The target is archaeal translation initiation factor 1A: MVKKPRVPQQTEFKVRLPNRNENEMFALAIQLMGATQIKAQCEDGKERMCRIKGTMKKKVWIRAGDVLIIRLWDWQKDRADIIWRYFGTQSEHLKRNGYLNNLPV

The starting antibody Fv, with VH and VL each numbered sequentially, is: VH: QVQLQQSGPELVKPGASVKMSCKASGYTFTDYDMGWVKQRTGQGLEWIGEISIEEGFTYYNEKFKDKATLTADKSSNTAYMQLSSLTSEDSAVYFCARLARGKAFLLEYWGQGTTVTVSS VL: DIELTQSPASLSASVGETVTITCRASGNVNNRLAWYQQKQGKSPQLLVYKASNLADGVPSRFSGSGSGTQYSLKINSLQPEDFGSYYCQHTNSSYLPTFGGGTKLEIK

The predicted pose of the binder on its target:
């Protein structure tokens, strides 16, 4: 399988933040667990198996160390979907401004 | 010595847009992010969003993502907010405020506010 | 979202008195709580951050305290310039930043 690098572009200036009303939070990718799942350290202190959604798999490569937004499953809060992956420049900005203080970054 | 000078009051009709400015002085403009806050009489304070002056990143309260647009001009040390499709609910005082470094959402220095009045 | 409930909504006091206002959060804000002062017709000014740290230039008669969901701002020996409105704000990055409804401090 060939890696397809994505370079951040000027059009990605609107930076999404987690919406707690939708059970979203920041998470740090720890380990790929096959093609569809990632083990992530979540900002609430828990480690979770998080599902990579199909449309995201085709457009975004997720690696250990990437900062994510996850959304908890309504019926099973120890599982989550990955709904967003930050570009490196975005995650660096989030870290500098204190948004990621509950993650081991 | 940090100062944020905001543009003057606006009286506008429903459906129009308004663009207000926030000129910064007394510090290196690109070193800090700029936040924006709405204050409606009797309804307290609401965070609208923020802009990273250096990188151009914008962060919006979901409530305002289709209402407000945040921009900045590094050469003039000025941040801007445009409000679109104005209704009477948009009548308020709007503040810009410089964010603290490394402390999310902390608003250290505030402009004097821009009053927007939407009248029919 | 975290709701912040301030009490009291208004308070009358004389110069020289000591007052305490409170801010209760609907969830744990992990000491990420700020206090702002807004004098009539003016912009807010930062007083306290991280629950108990005074911002630069704030007189020592102001103090913040609390943890978890319960926070307080105490003003010792009120001065004429202390009258106005006070707002708490949580700054916990896991949530949209919200403000309390305010406490109006008036001269008796």
């Amino acid at each position: 399988m060939v890696k397809k690098p994505r370079v951040p572009q000027q059009t990605e200036f609107k930076v999404r933040l987690p919406n707690r009303n939708e059970n979203e939070m920041f998470a740090l990718a720890i380990q790929l667990m096959g093609a569809t799942q990632i083990k992530a350290q979540c900002e609430d202190g828990k480690e979770r198996m998080c599902r990579i959604k199909g449309t995201m798999k085709k457009k975004v490569w997720i690696r250990a160390g990437d900062v994510l937004i996850i959304r908890l499953w309504d019926w099973q809060k120890d599982r989550a979907d990955i709904i967003w992956r930050y570009f490196g420049t975005q995650s660096e900005h989030l870290k500098r401004n204190g948004y990621l203080n509950n993650l081991p970054v | 010595q940090v100062q944020l000078q905001q543009s003057g009051p606006e009286l506008v009709k429903p459906g129009a847009s308004v663009k207000m400015s926030c000129k910064a002085s007394g510090y290196t403009f690109t070193d800090y992010d700029m936040g924006w806050v709405k204050q409606r009489t009797g309804q307290g304070l609401e965070w609208i969003g923020e802009i990273s002056i250096e990188e151009g990143f914008t962060y919006y309260n979901e409530k305002f993502k289709d209402k407000a647009t945040l921009t900045a001009d590094k050469s003039s040390n000025t941040a801007y907010m445009q409000l679109s499709s104005l209704t009477s609910e948009d009548s308020a005082v709007y503040f810009c405020a410089r964010l603290a470094r490394g402390k999310a959402f902390l608003l250290e220095y505030w402009g004097q506010g821009t009053t927007v009045t939407v009248s029919s | 979202d975290i709701e912040l409930t301030q009490s009291p909504a208004s308070l009358s006091a004389s110069v020289g008195e000591t007052v305490t206002i409170t801010c209760r959060a609907s969830g744990n804000v992990n000491n990420r709580l700020a206090w702002y002062q807004q004098k009539q017709g003016k912009s807010p000014q930062l007083l306290v951050y991280k629950a108990s740290n005074l911002a630069d230039g704030v007189p020592s008669r102001f103090s913040g305290s609390g943890s978890g969901t319960q926070y307080s701002l105490k003003i010792n020996s009120l001065q004429p310039e202390d009258f106005g409105s006070y707002y708490c704000q949580h700054t916990n990055s896991s949530y949209l930043p919200t403000f309390g409804g305010g406490t109006k401090l008036e001269i008796k």

All structures and outcomes here are computed by comparing predicted interfaces, and none is measured.

Round 1 tries VH Phe57Val + VL Tyr95Pro, a large predicted setback relative to the parent, the best design so far. In the parent, VH Phe57 of CDR-H2 lies against target Phe13, Val15, Thr89, Gln90 and His93, while VL Tyr95 of CDR-L3 rests on target Arg20. The variant cannot be placed reliably. Valine is probably too short to span that patch, and proline removes an aromatic face while constraining the backbone.

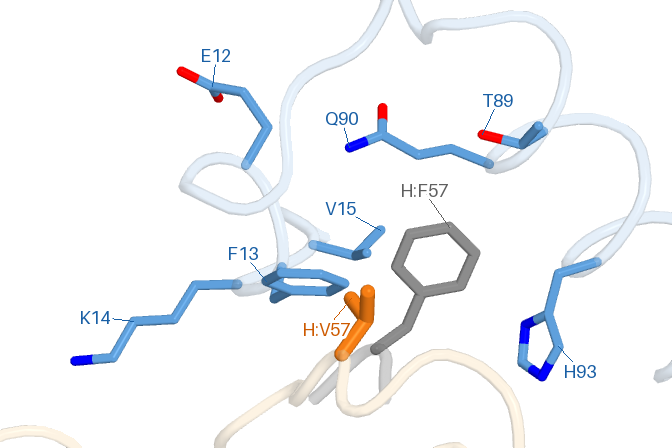
VH Phe57Val, laid onto the parent's pose near target Phe13, Val15 and His93, with the old side chain gray, the new one orange and target residues blue. Throughout, dashed lines are the polar contacts of just the one model drawn; only those that persist from model to model count as bonds in the text.

Swap in VH Phe57Leu + VH Gly102Ala for round 2 and the predicted binding is weaker, with no dependable pose. Leucine keeps position 57 hydrophobic but lacks the flat ring. VH Gly102, in CDR-H3, has a backbone hydrogen bond to the backbone of target Arg96, and even a methyl group could disturb that arrangement.

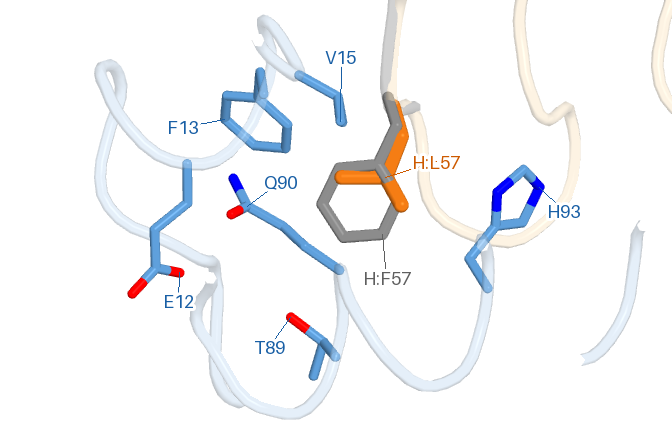
VH Phe57Leu beside target Phe13, Val15, Thr89 and His93.

After VH Ser52Thr + VH Phe105Tyr in round 3, the binder is expected to hold the target far more loosely. The parent's VH Ser52, in CDR-H2, touches and hydrogen-bonds to target His93, and VH Phe105, in CDR-H3, leans on target Tyr99. Both changes are conservative, adding a methyl and a hydroxyl respectively, yet the binding geometry becomes uncertain. The contacts do not show why.

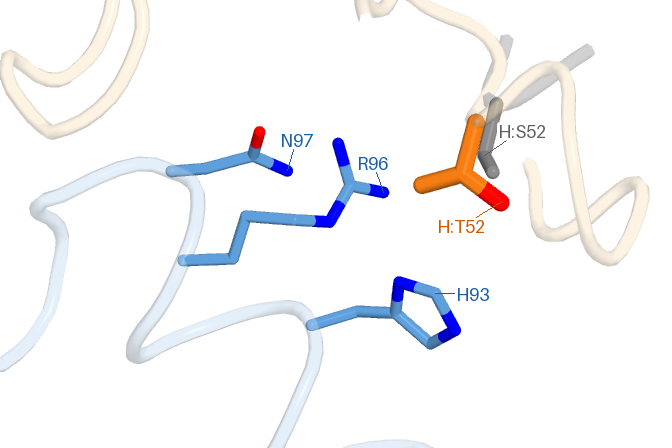
VH Ser52Thr with target His93, Arg96 and Asn97.

In round 4, VH Ser52Asp + VL Ser93Ala is predicted to be very detrimental to binding, and the variant finds no settled position. Aspartate puts a charge where a neutral hydroxyl met target His93. Alanine removes the hydroxyl with which VL Ser93, in CDR-L3, bonds to the backbone of target Tyr99. Either could contribute.

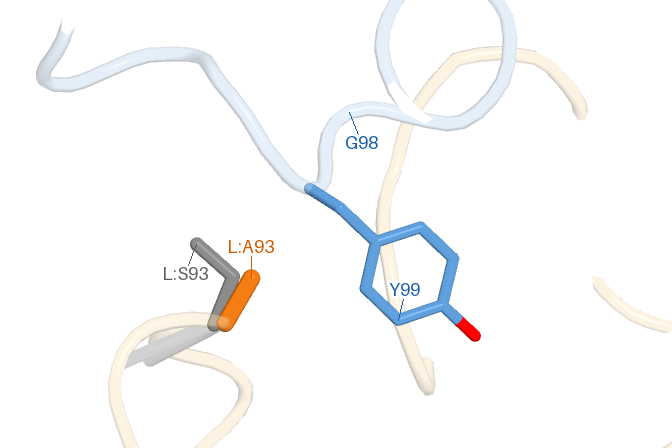
VL Ser93Ala next to target Gly98 and Tyr99.

Incorporating VH Ser52Ile + VH Gly56Leu in round 5 sharply reduces predicted affinity. Isoleucine cannot replace the serine's hydrogen bond to target His93, and leucine adds bulk where glycine only grazes target Phe13. There is no trustworthy pose to inspect, but each replacement at VH 52 is larger than serine, so crowding is plausible.

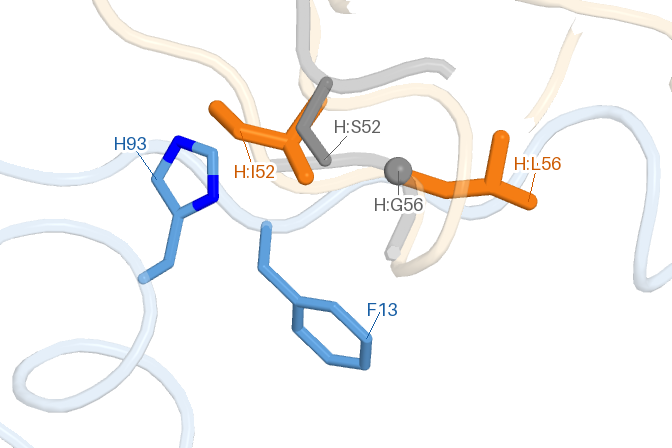
VH Ser52Ile + VH Gly56Leu near target Phe13 and His93.

Round 6, VH Gly102Phe + VH Phe105Tyr, comes out as a major predicted setback. The variant's placement is unclear, so the parent's contacts with target Arg96 and Tyr99 cannot be followed. As with alanine earlier, a side chain at VH 102 may interfere with the close backbone approach to the target helix, though neither is tested alone.

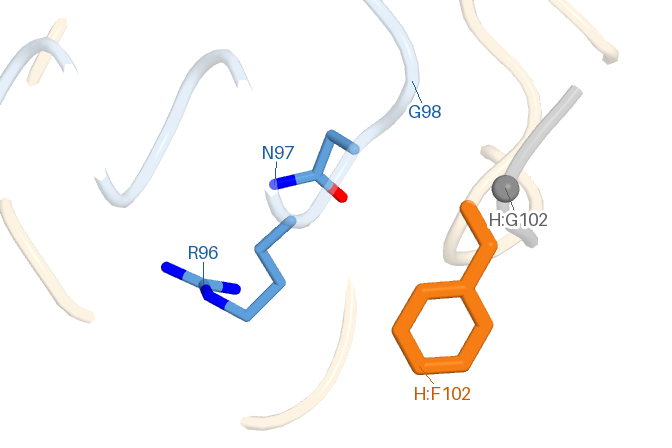
VH Gly102Phe with target Arg96, Asn97 and Gly98.

With VH Phe57Leu + VH Arg101Ser, round 7 gives a much weaker binder in the prediction. VH Arg101, in CDR-H3, sits near the like-charged target Arg96, so serine could relieve some repulsion. No reliable complex emerges, however, and losing the ring at VH 57 may hide any benefit.

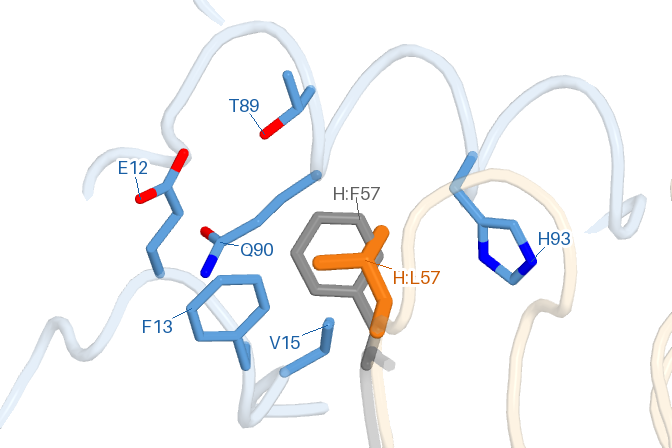
VH Phe57Leu among target Phe13, Val15, Gln90 and His93.

After VH Thr58Met + VH Phe105Tyr in round 8, the modelled binder grips more tightly and becomes the new parent. VH Met58, in CDR-H2, keeps the backbone-to-backbone hydrogen bonds to target Phe13 and Val15, and its longer, flexible side chain adds contact with target Phe13 and Lys14. VH Tyr105 rests on target Tyr99 as phenylalanine did, while VH Asp33 loses its hydrogen bond to target Asn97. The added packing is a plausible source of the gain, but it is not isolated. Tyrosine is evidently acceptable at VH 105, which points suspicion at its partners in rounds 3 and 6.

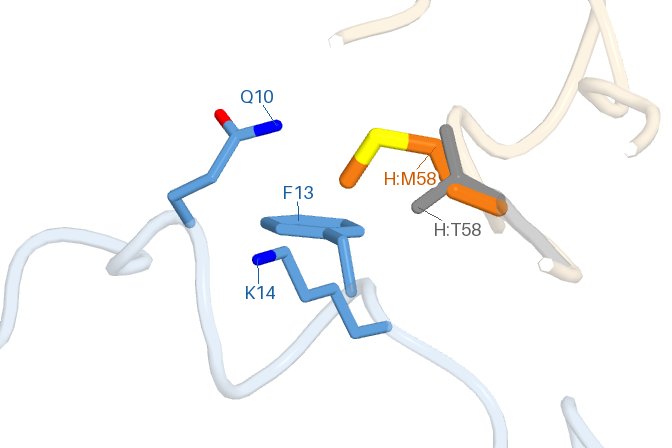
VH Thr58Met alongside target Gln10, Phe13 and Lys14.

Applied to this parent in round 9, VH Ser52His + VH Phe57Ala is predicted to harm binding severely. Histidine brings a bulky ring to the position beside target His93, and alanine strips away the ring that covers the neighbouring patch. The variant's pose is unresolved, in keeping with the earlier replacements at both positions.

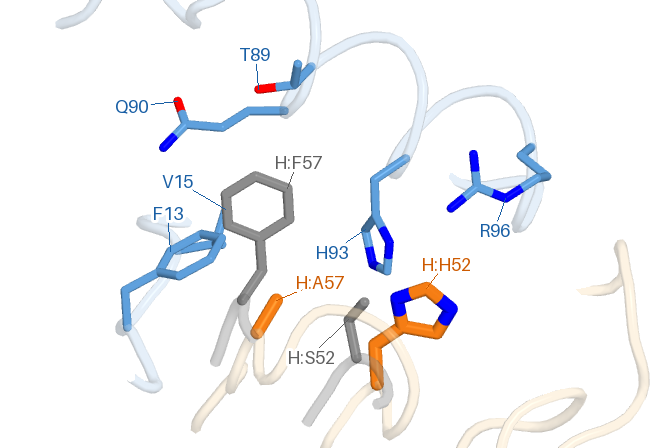
VH Phe57Ala + VH Ser52His near target Phe13, Val15, His93 and Arg96.

Round 10 incorporates VH Met58Thr + VH Lys103Tyr, and expected affinity falls steeply, leaving no credible pose. The reversion removes the methionine that lay against target Phe13 and Lys14. VH Lys103, in CDR-H3, only brushes target Asn97, so the parent's contacts say little about tyrosine there. Since the starting design has a defined pose with threonine, the reversion may not be the whole explanation.

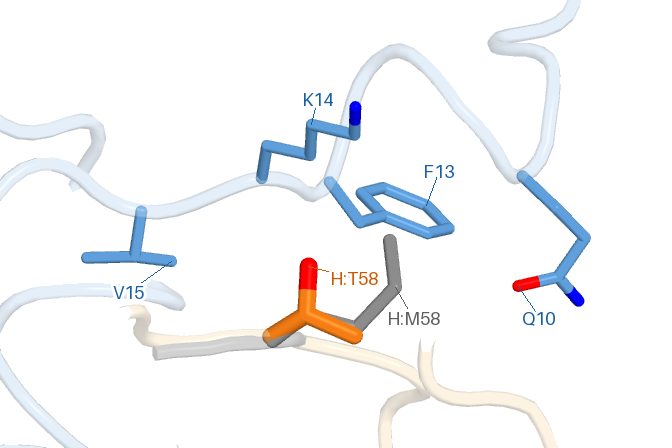
VH Met58Thr with target Phe13, Lys14 and Val15.

Round 11 brings VH Glu50Asp + VL Ser93Gly, a predicted improvement, and both changes carry forward. The shorter VH Asp50, in CDR-H2, still hydrogen-bonds to target Tyr99. VL Gly93 gives up the serine's bond to the Tyr99 backbone and only skims target Phe26, Glu43, Tyr99 and Asn102. Elsewhere, VL Arg32 gains contact with target Asn101, and VL Asn92 gains a hydrogen bond to target Asn102. Glycine may let the light chain settle closer to this target loop, although the shorter acid could also help. The serine hydroxyl appears dispensable here, so its loss alone is a doubtful explanation for round 4.

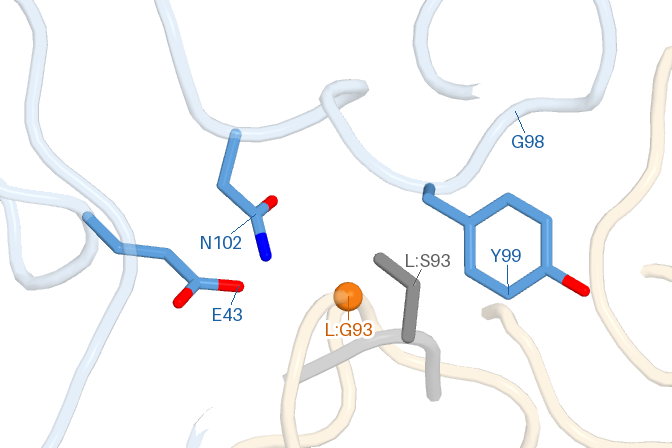
VL Ser93Gly near target Glu43, Tyr99 and Asn102.

Swap in VH Asp33Asn + VH Tyr59Gln for round 12 and the result is a stronger predicted binder, which takes over as parent. In CDR-H1, VH Asn33 hydrogen-bonds to target Asn97, whereas aspartate bonded to target His93. In CDR-H2, VH Gln59 retains the tyrosine's contacts with target Val15, Leu17 and His93, including the hydrogen bond to His93, and trades target Leu94 for Tyr99. Neutral amides can both donate and accept hydrogen bonds, which may suit this partly polar surface. Their separate contributions are unknown.

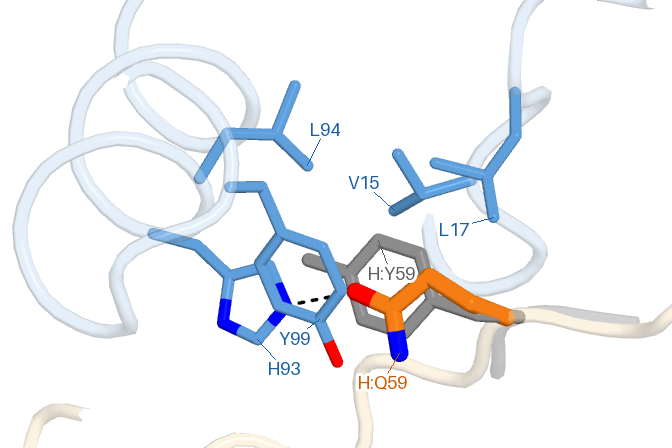
VH Tyr59Gln among target Val15, Leu17, His93, Leu94 and Tyr99.

After VH Tyr105Val + VL Tyr95Trp in round 13, the computed hold on the target is far looser. Valine scarcely reaches target Tyr99, which both aromatic residues at VH 105 contacted. VL Trp95 still lies against target Arg20 but loses the hydrogen bond that tyrosine makes to it in the parent. Both losses probably matter.

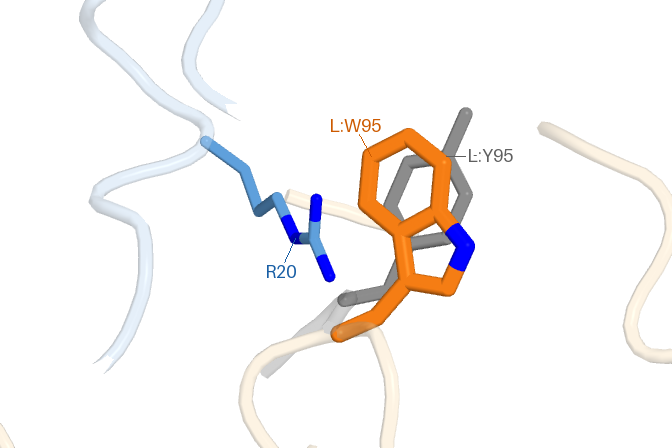
VL Tyr95Trp beside target Arg20.

For round 14, VL Gly93Phe + VL Ser94Gly is predicted to be highly detrimental, and the complex is poorly defined. The parent's VL Ser94, in CDR-L3, nestles against target Pro18 and Phe26, hydrogen-bonds to target Arg20 and Glu43, and also bonds to Glu43 through its backbone. Glycine removes the side-chain part of that network, while phenylalanine at VL 93 may be too large to fit beside target Tyr99.

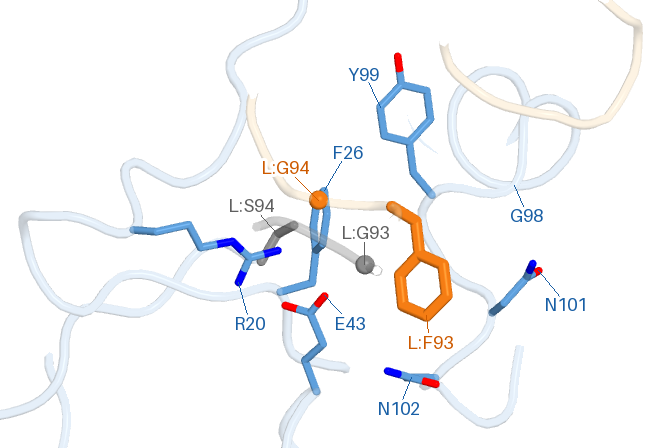
VL Ser94Gly + VL Gly93Phe near target Arg20, Phe26, Glu43 and Tyr99.

Incorporating VH Phe57Tyr + VL Ser94His in round 15 greatly lowers predicted affinity. VH Tyr57 keeps most of the phenylalanine's contacts and adds a hydrogen bond to target Thr89, but loses target Gln90. VL His94 touches target Met25, Phe26 and Glu43 and keeps a hydrogen bond to Glu43, while losing Pro18, Arg20 and the backbone bond. VL Arg32 also loses its hydrogen bonds to target Asn102 and the Asn101 backbone. The larger histidine may displace the light chain, though a cost from the tyrosine cannot be excluded.

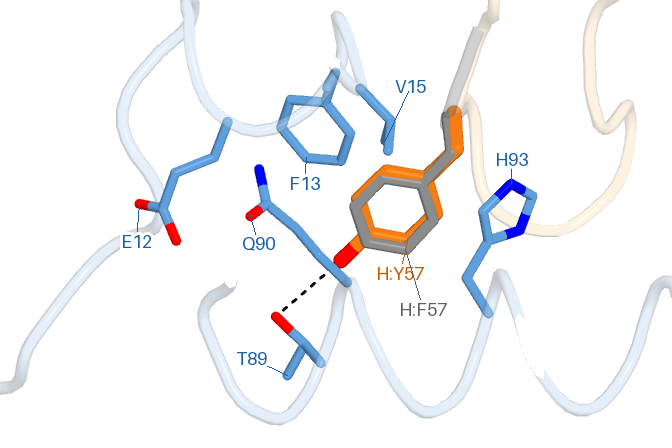
VH Phe57Tyr with target Phe13, Val15, Thr89, Gln90 and His93.

The best design overall comes from round 12 and carries VH Asp33Asn + Glu50Asp + Thr58Met + Tyr59Gln + Phe105Tyr together with VL Ser93Gly. It is predicted to bind far better than the start, with moderate confidence in the modelled interface.

Its sequence is: VH: QVQLQQSGPELVKPGASVKMSCKASGYTFTDYNMGWVKQRTGQGLEWIGDISIEEGFMQYNEKFKDKATLTADKSSNTAYMQLSSLTSEDSAVYFCARLARGKAYLLEYWGQGTTVTVSS VL: DIELTQSPASLSASVGETVTITCRASGNVNNRLAWYQQKQGKSPQLLVYKASNLADGVPSRFSGSGSGTQYSLKINSLQPEDFGSYYCQHTNGSYLPTFGGGTKLEIK

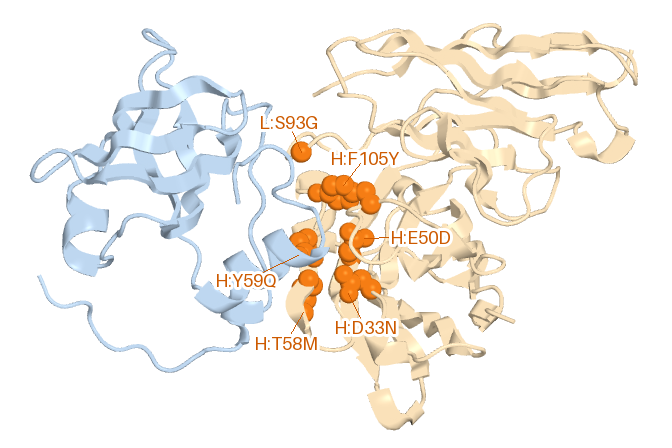
The final complex, with the target pale blue, the binder pale orange and side chains that differ from the start as orange spheres.

The predictions favor a binder that covers the target's Phe13–Leu17 stretch and the helix bearing His93 with CDR-H2. That means phenylalanine at VH 57, backbone pairing plus a long hydrophobic side chain at VH 58, and glutamine at VH 59. Along the helix, VH Asn33 and the VH Ala104 backbone bond to target Asn97, and VH Glu55 forms a salt bridge with target Arg96. Target Tyr99 is best met by an aromatic ring at VH 105 and a short acid at VH 50. In VL, the favored set is glycine at 93, a small hydroxyl at 94 for target Arg20 and Glu43, tyrosine at 95 for Arg20, and Arg32 and Asn92 for the target's Asn101–Asn102 loop.

The predictions disfavor variants that replace VH Phe57, VL Ser94 or VL Tyr95, enlarge VH Ser52 or VH Gly102, put bulk at VL 93, or remove the ring at VH 105. Because every change is tested with a partner, these preferences are firmer for the combinations than for any single residue.